Mutating a minibinder against a Rhizobium response regulatory domain

The binder covered a largely hydrophobic surface of strands, loops and a flanking helix on its target, a response regulatory domain-containing protein from an unclassified Rhizobium. All structures and effects here were predicted by computation, not measured, and real binding may differ.

Target: MLAEDAVIELGFNVVGIAASRDEVPPFGRIEVAFVDCNLLDGPTGPDIGRELATAAVTVVFMTANPEILGDGVPKALGVISKPLLPLELTTVIQFAVDSRNGMKAVAPSRFRTFV

Starting binder: GPEEQLAQLEEDYGGPLPEEFKELFRGMKPREARVFYLFTRIMFLAQALGMPVFLRRPEPEEEDLDVLIERVERLVAELEARRAQ

Predicted complex (target, then binder):
């Protein structure tokens, strides 16, 4: 099975995108979130990601400076540096989905998994 | 065609795409390539804009690729509009 078929078969569907906290879809509709630490309305991503992770969303942070997250965010899956490399796109999604489903998963090399 | 789509993805990304990526894309079946293209546009545009992207498993009615494509096309258009501002 090709990686591109796995993306389609894993059935991800974009529920939404957000420029600010007010645009985040209802948490119950979200399974996986890619959260930028700096949104258009300010550096609110870490707080938004924490709230999502507390609500059992699988959270992947994206940032040019992963150090801003310190030792990690409770319950969040982890962090990867921006920009995502083109070949990382499907592997990060696969990792996030597999991790959410309790399956054994291999993190991309640039991914820092939180415990 | 695929070359126009790859040029658009390079523009969205802000740089060249690796040949391995291009070869994978050129080898995809047409409908799967369209879904992958649109999703990749969302991810590249959103990361350039600092916008979180939210995913879920498809609803049963969304197993039709045409339905998925229409929804994703609307999100790409929204991202394009925001980038233009």

The binder's strand, Val53 to Arg56, paired with target strands around Val15 and Val32, while its helices met target Ile17, Pro86 and Leu89. Below, residues belong to the binder unless marked as the target's.

Mutant 1. Met43→Ile, Phe54→Arg and Leu75→Ala were predicted to be very harmful. No reliable binding arrangement emerged, leaving the new contacts unknown. Phe54 had lain among target Ile17, Val24 and Ile30, where a charge would probably be costly, but helical Met43 and Leu75 had also made hydrophobic contacts.

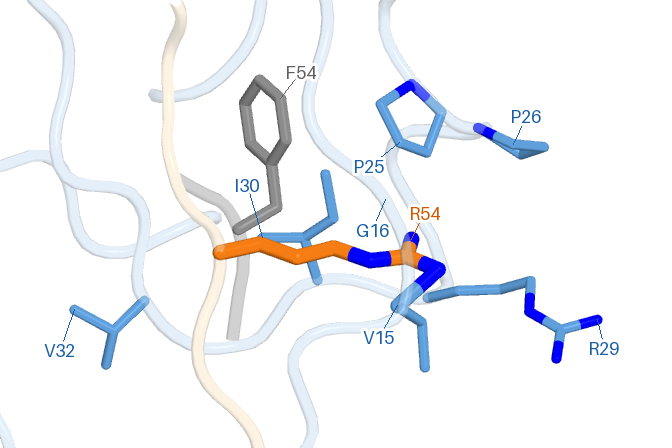
Phe54→Arg near target Val15, Pro25 and Ile30, with the old side chain gray, the new one orange and target residues blue. Here and below, any dashes link polar atoms that lie close in one sampled model; some don't hold up in repeat predictions, and the text doesn't count them.

Mutant 2. With Leu17→Ala, Glu32→Asn and Arg71→His, predicted binding was weaker. Asn32 still touched target Ile8, and His71 hydrogen-bonded to the backbone of target Val14. The shortened loop residue 17, however, no longer rested on target Pro86, a plausible cause.

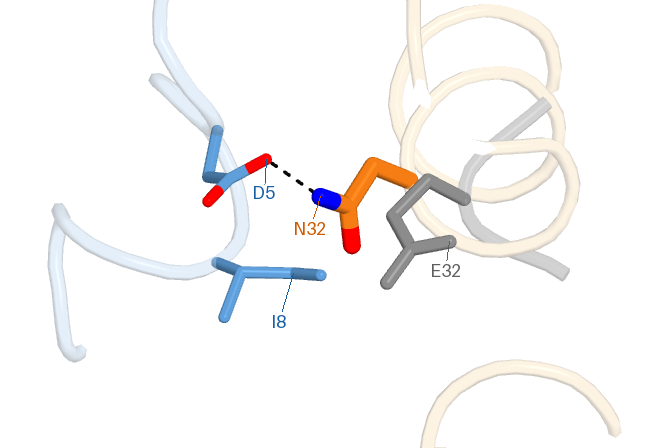
Glu32→Asn beside target Asp5 and Ile8.

Mutant 3. Met51→Leu, Phe54→Leu and Leu68→Phe made predicted binding much weaker. Leu54 lost the backbone hydrogen bonds to target Val15 and Gly16, and Leu51 lost target Ile17 and Ala18. Staying hydrophobic was apparently not enough to preserve strand pairing.

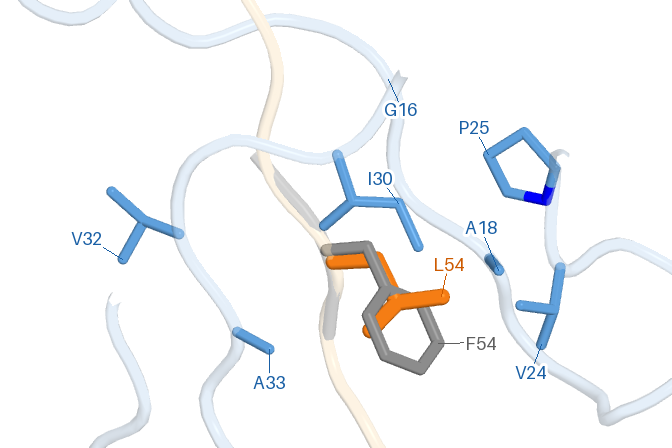
Phe54→Leu among target Val24, Ile30 and Ala33.

Mutant 4. Pro58→Asn and Arg82→Tyr were predicted to be helpful, giving a new best design so far. In the loop, Asn58 added hydrogen bonds to the backbone of target Gly11. On the last helix, Tyr82 replaced a salt bridge to target Glu23 with a hydrogen bond and settled against target Ala19 and Leu40. Either mutation could explain the gain.

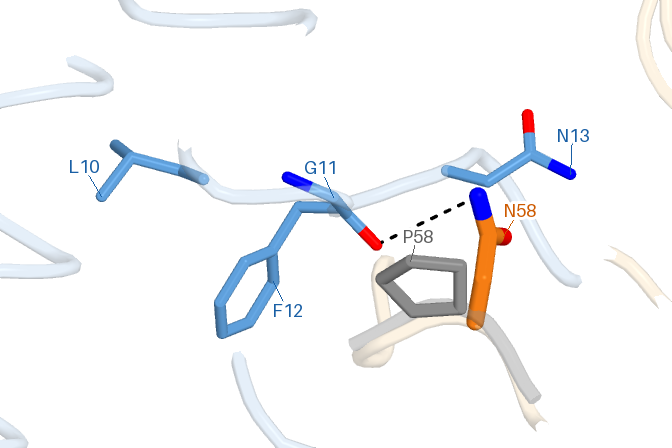
Pro58→Asn beside target Gly11 and Asn13.

Mutant 5. Pro18→Ile, Leu24→Glu and Arg57→Glu greatly weakened predicted binding. Ile18 lost target Pro86, although Glu24 hydrogen-bonded to the backbone at the target's amino terminus. Glu57, just past the strand, placed a negative charge near target Glu31, probably causing repulsion.

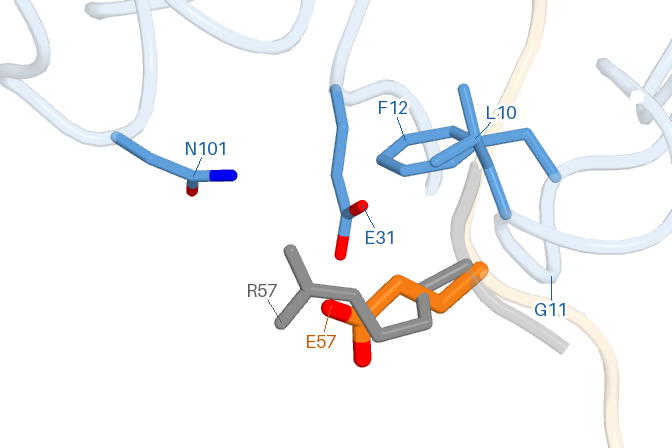
Arg57→Glu near target Phe12, Glu31 and Asn101.

Mutant 6. Combining Met28→Tyr, Gly50→Lys and Pro52→Ile was predicted to be very harmful. With these loop mutations, the binder could not be placed reliably. Gly50 had sat at the edge of target Asp36, Asn38 and Lys82, perhaps with too little room for lysine.

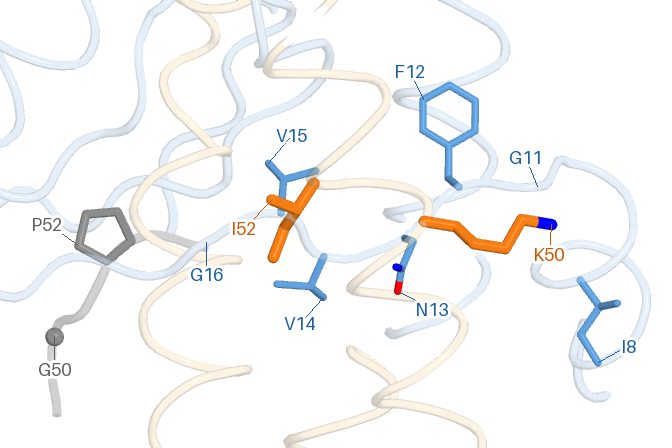
Pro52→Ile and Gly50→Lys, overlaid on the earlier design's pose, with target Ile8, Phe12 and Val14.

Mutant 7. After Tyr13→Phe and Asn58→Pro, predicted binding was weaker. Both mutations removed hydrogen bonds to the target backbone: Phe13, lacking a hydroxyl, lost target Leu84, while Pro58 touched target Gly11 without bonding. Their costs could not be separated.

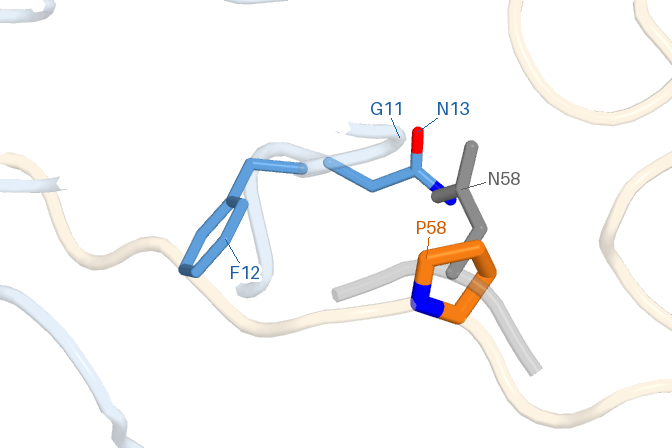
Asn58→Pro beside target Gly11, Phe12 and Asn13.

Mutant 8. Leu24→Ile with Gly50→Leu left predicted binding much weaker. Helical Ile24 lost target Leu2, and Leu50 pressed against target Asn38 while Tyr82 lost target Leu40. A bulky side chain at position 50 may have disturbed the surrounding fit.

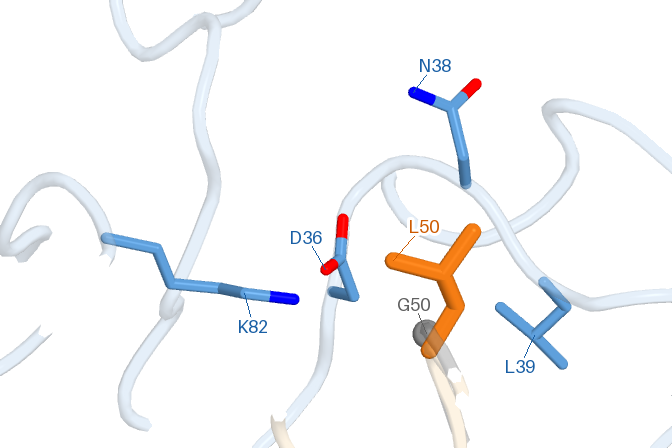
Gly50→Leu near target Asp36, Asn38 and Lys82.

Mutant 9. Thr40→Ala and Arg57→Lys were predicted to be harmless, but were not kept. Helical Ala40 only grazed target Leu89, suggesting that threonine's contact was dispensable. Lys57 retained a positive charge and lay against target Phe12 and Glu31.

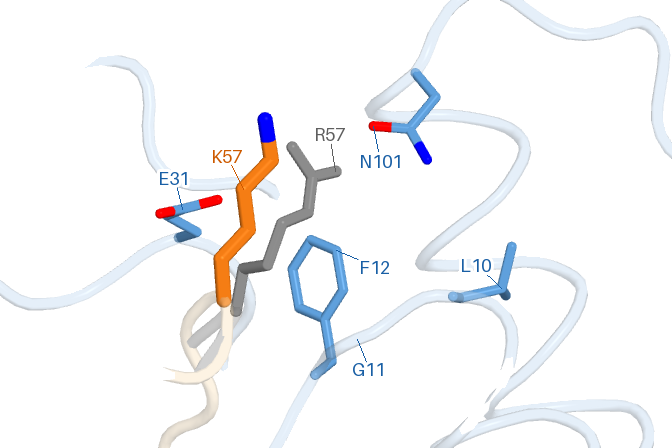
Arg57→Lys near target Phe12 and Glu31.

Mutant 10. Asn58→Pro, Val72→Tyr and Glu78→Arg made predicted binding stronger, and joined Tyr82 in the best design so far. On the last helix, Val72 had scarcely reached the target, whereas Tyr72 lay against target Val14 and hydrogen-bonded to its backbone. Arg78 formed a salt bridge with target Glu23. Together these gains presumably outweighed the hydrogen bonds lost at position 58.

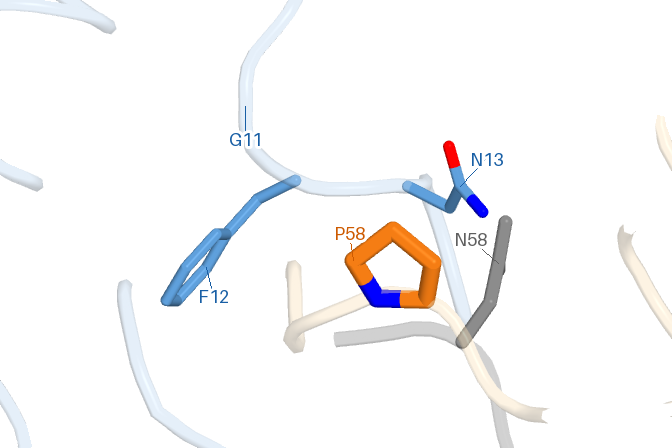
Asn58→Pro alongside target Gly11 and Phe12.

Mutant 11. Lys29→His and Gln47→Tyr left predicted binding about the same and were not carried forward. Position 29 remained without a steady contact. Helical Tyr47 kept the hydrogen bonds to target Lys82 and Leu84, and exchanged contact with target Met62 and Pro83 for others, including target Leu89, apparently an even trade.

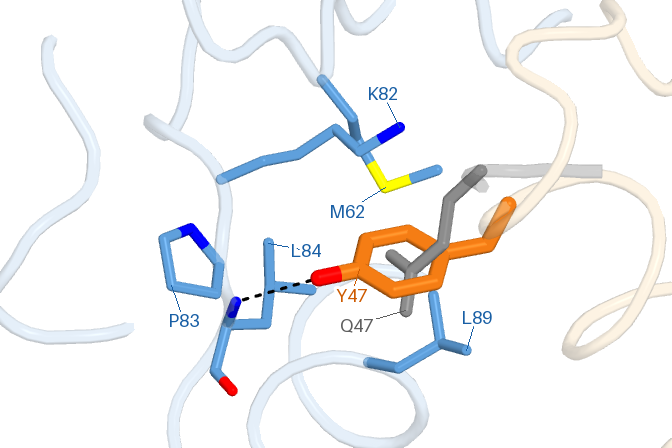
Gln47→Tyr among target Lys82, Leu84 and Leu89.

Mutant 12. Pro52→Ile, Leu75→Met and Arg78→Glu were predicted to be harmless, leaving the best design so far unchanged. Ile52 preserved the backbone bond to target Ala18 and reached target Ile48, while Met75 lay along target Val14 to Gly16. Glu78 gave up the salt bridge to target Glu23, a loss that was either minor or offset.

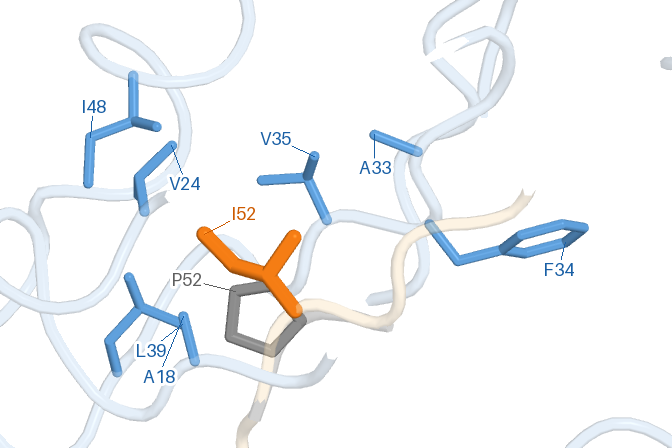
Pro52→Ile among target Ala18, Val35 and Ile48.

Mutant 13. Leu17→Val, Lys29→Thr and Leu79→Val were predicted to be harmful. Val79 still touched target Ile17, and Thr29 made no lasting contact. Like alanine earlier, Val17 lost target Pro86, and Gln47 again lost its bond to target Leu84, suggesting that position 17 needed a larger side chain.

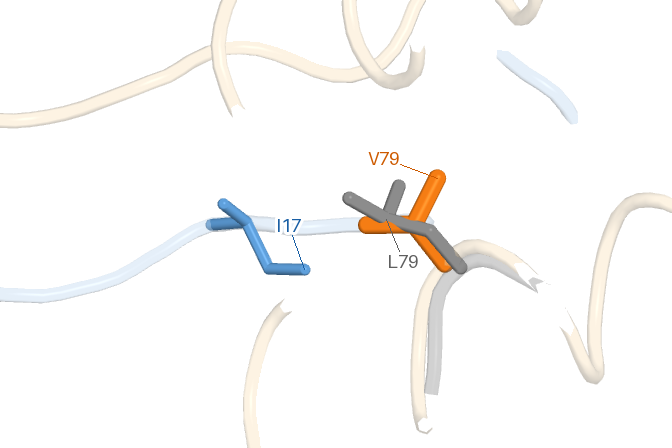
Leu79→Val beside target Ile17.

Mutant 14. With Leu17→Phe and Arg78→Gln, predicted binding hardly changed, and neither was kept. Phe17 maintained contact with target Pro86, consistent with a need for bulk. Gln78 lost the salt bridge to target Glu23, again suggesting that this pairing contributed little.

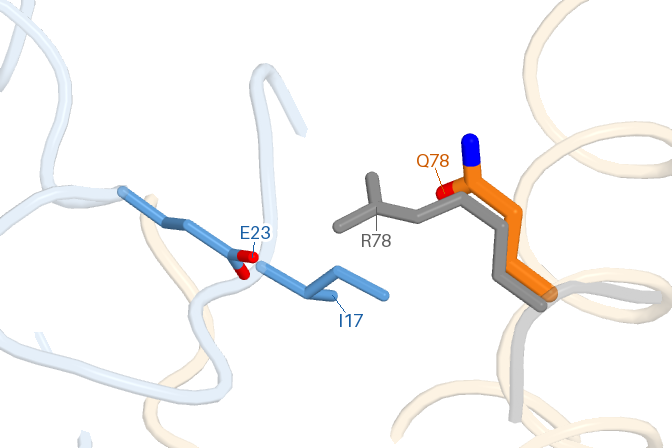
Arg78→Gln near target Ile17 and Glu23.

Mutant 15. Lys29→Glu, Glu32→Arg and Arg57→Pro weakened predicted binding. Positions 29 and 32 had little or no contact before or after. Pro57 still touched target Glu31, but the salt bridges to it from both position 57 and Arg56 disappeared, the likeliest explanation.

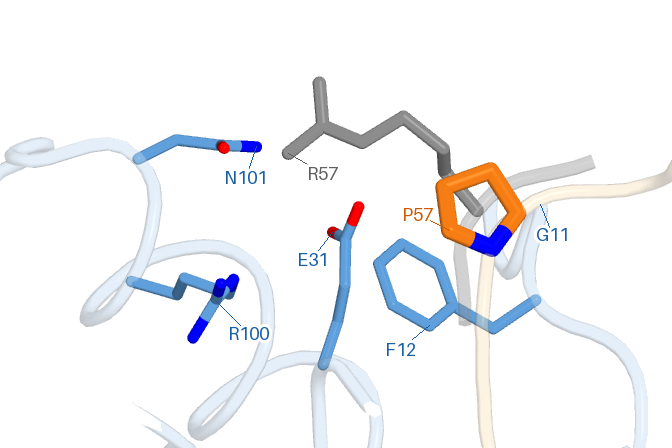
Arg57→Pro near target Phe12, Glu31 and Arg100.

Mutant 16. Leu49→Met, Leu55→Val and Arg57→Val were predicted to be very harmful. Met49 remained peripheral, and Val55 kept leucine's partners and strand pairing. Val57 lost target Phe12 and the salt bridge to target Glu31, though the contacts did not fully explain so large a drop.

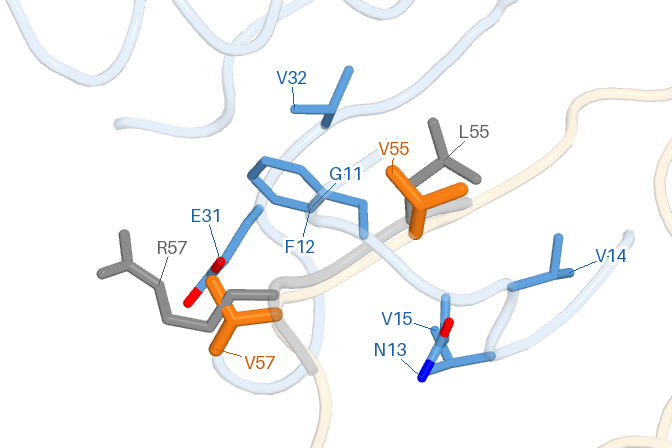
Leu55→Val and Arg57→Val with target Phe12, Val14, Glu31 and Val32.

The best design overall was mutant 10, with much stronger predicted binding than the start. It carried Val72→Tyr, Glu78→Arg and Arg82→Tyr, with position 58 back at proline.

Final binder: GPEEQLAQLEEDYGGPLPEEFKELFRGMKPREARVFYLFTRIMFLAQALGMPVFLRRPEPEEEDLDVLIERYERLVARLEAYRAQ

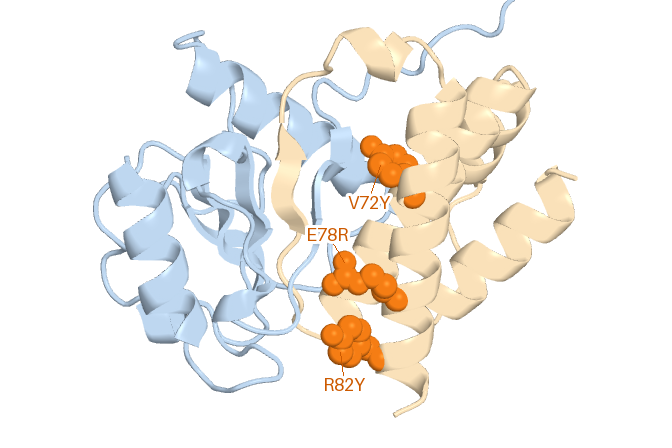
The final complex, with the target pale blue, the binder pale orange and side chains that differ from the start as orange spheres.

For this target, the predictions favored a paired strand at positions 53 to 56, with Phe54 and Leu55 against hydrophobic residues. Around it, they favored arginine or lysine at 57 beside target Glu31, and leucine or phenylalanine at 17 against target Pro86. Tyrosines at 72 and 82, combining packing with hydrogen bonds, accompanied the gains, while positions 40, 47, 52 and 78 tolerated change.

The predictions argued against shrinking Leu17, replacing Phe54, putting bulk at Gly50 or removing the positive charge at 57. Both replacements of Leu24 also accompanied large predicted losses. Because every mutant combined mutations, each of these preferences remained an inference.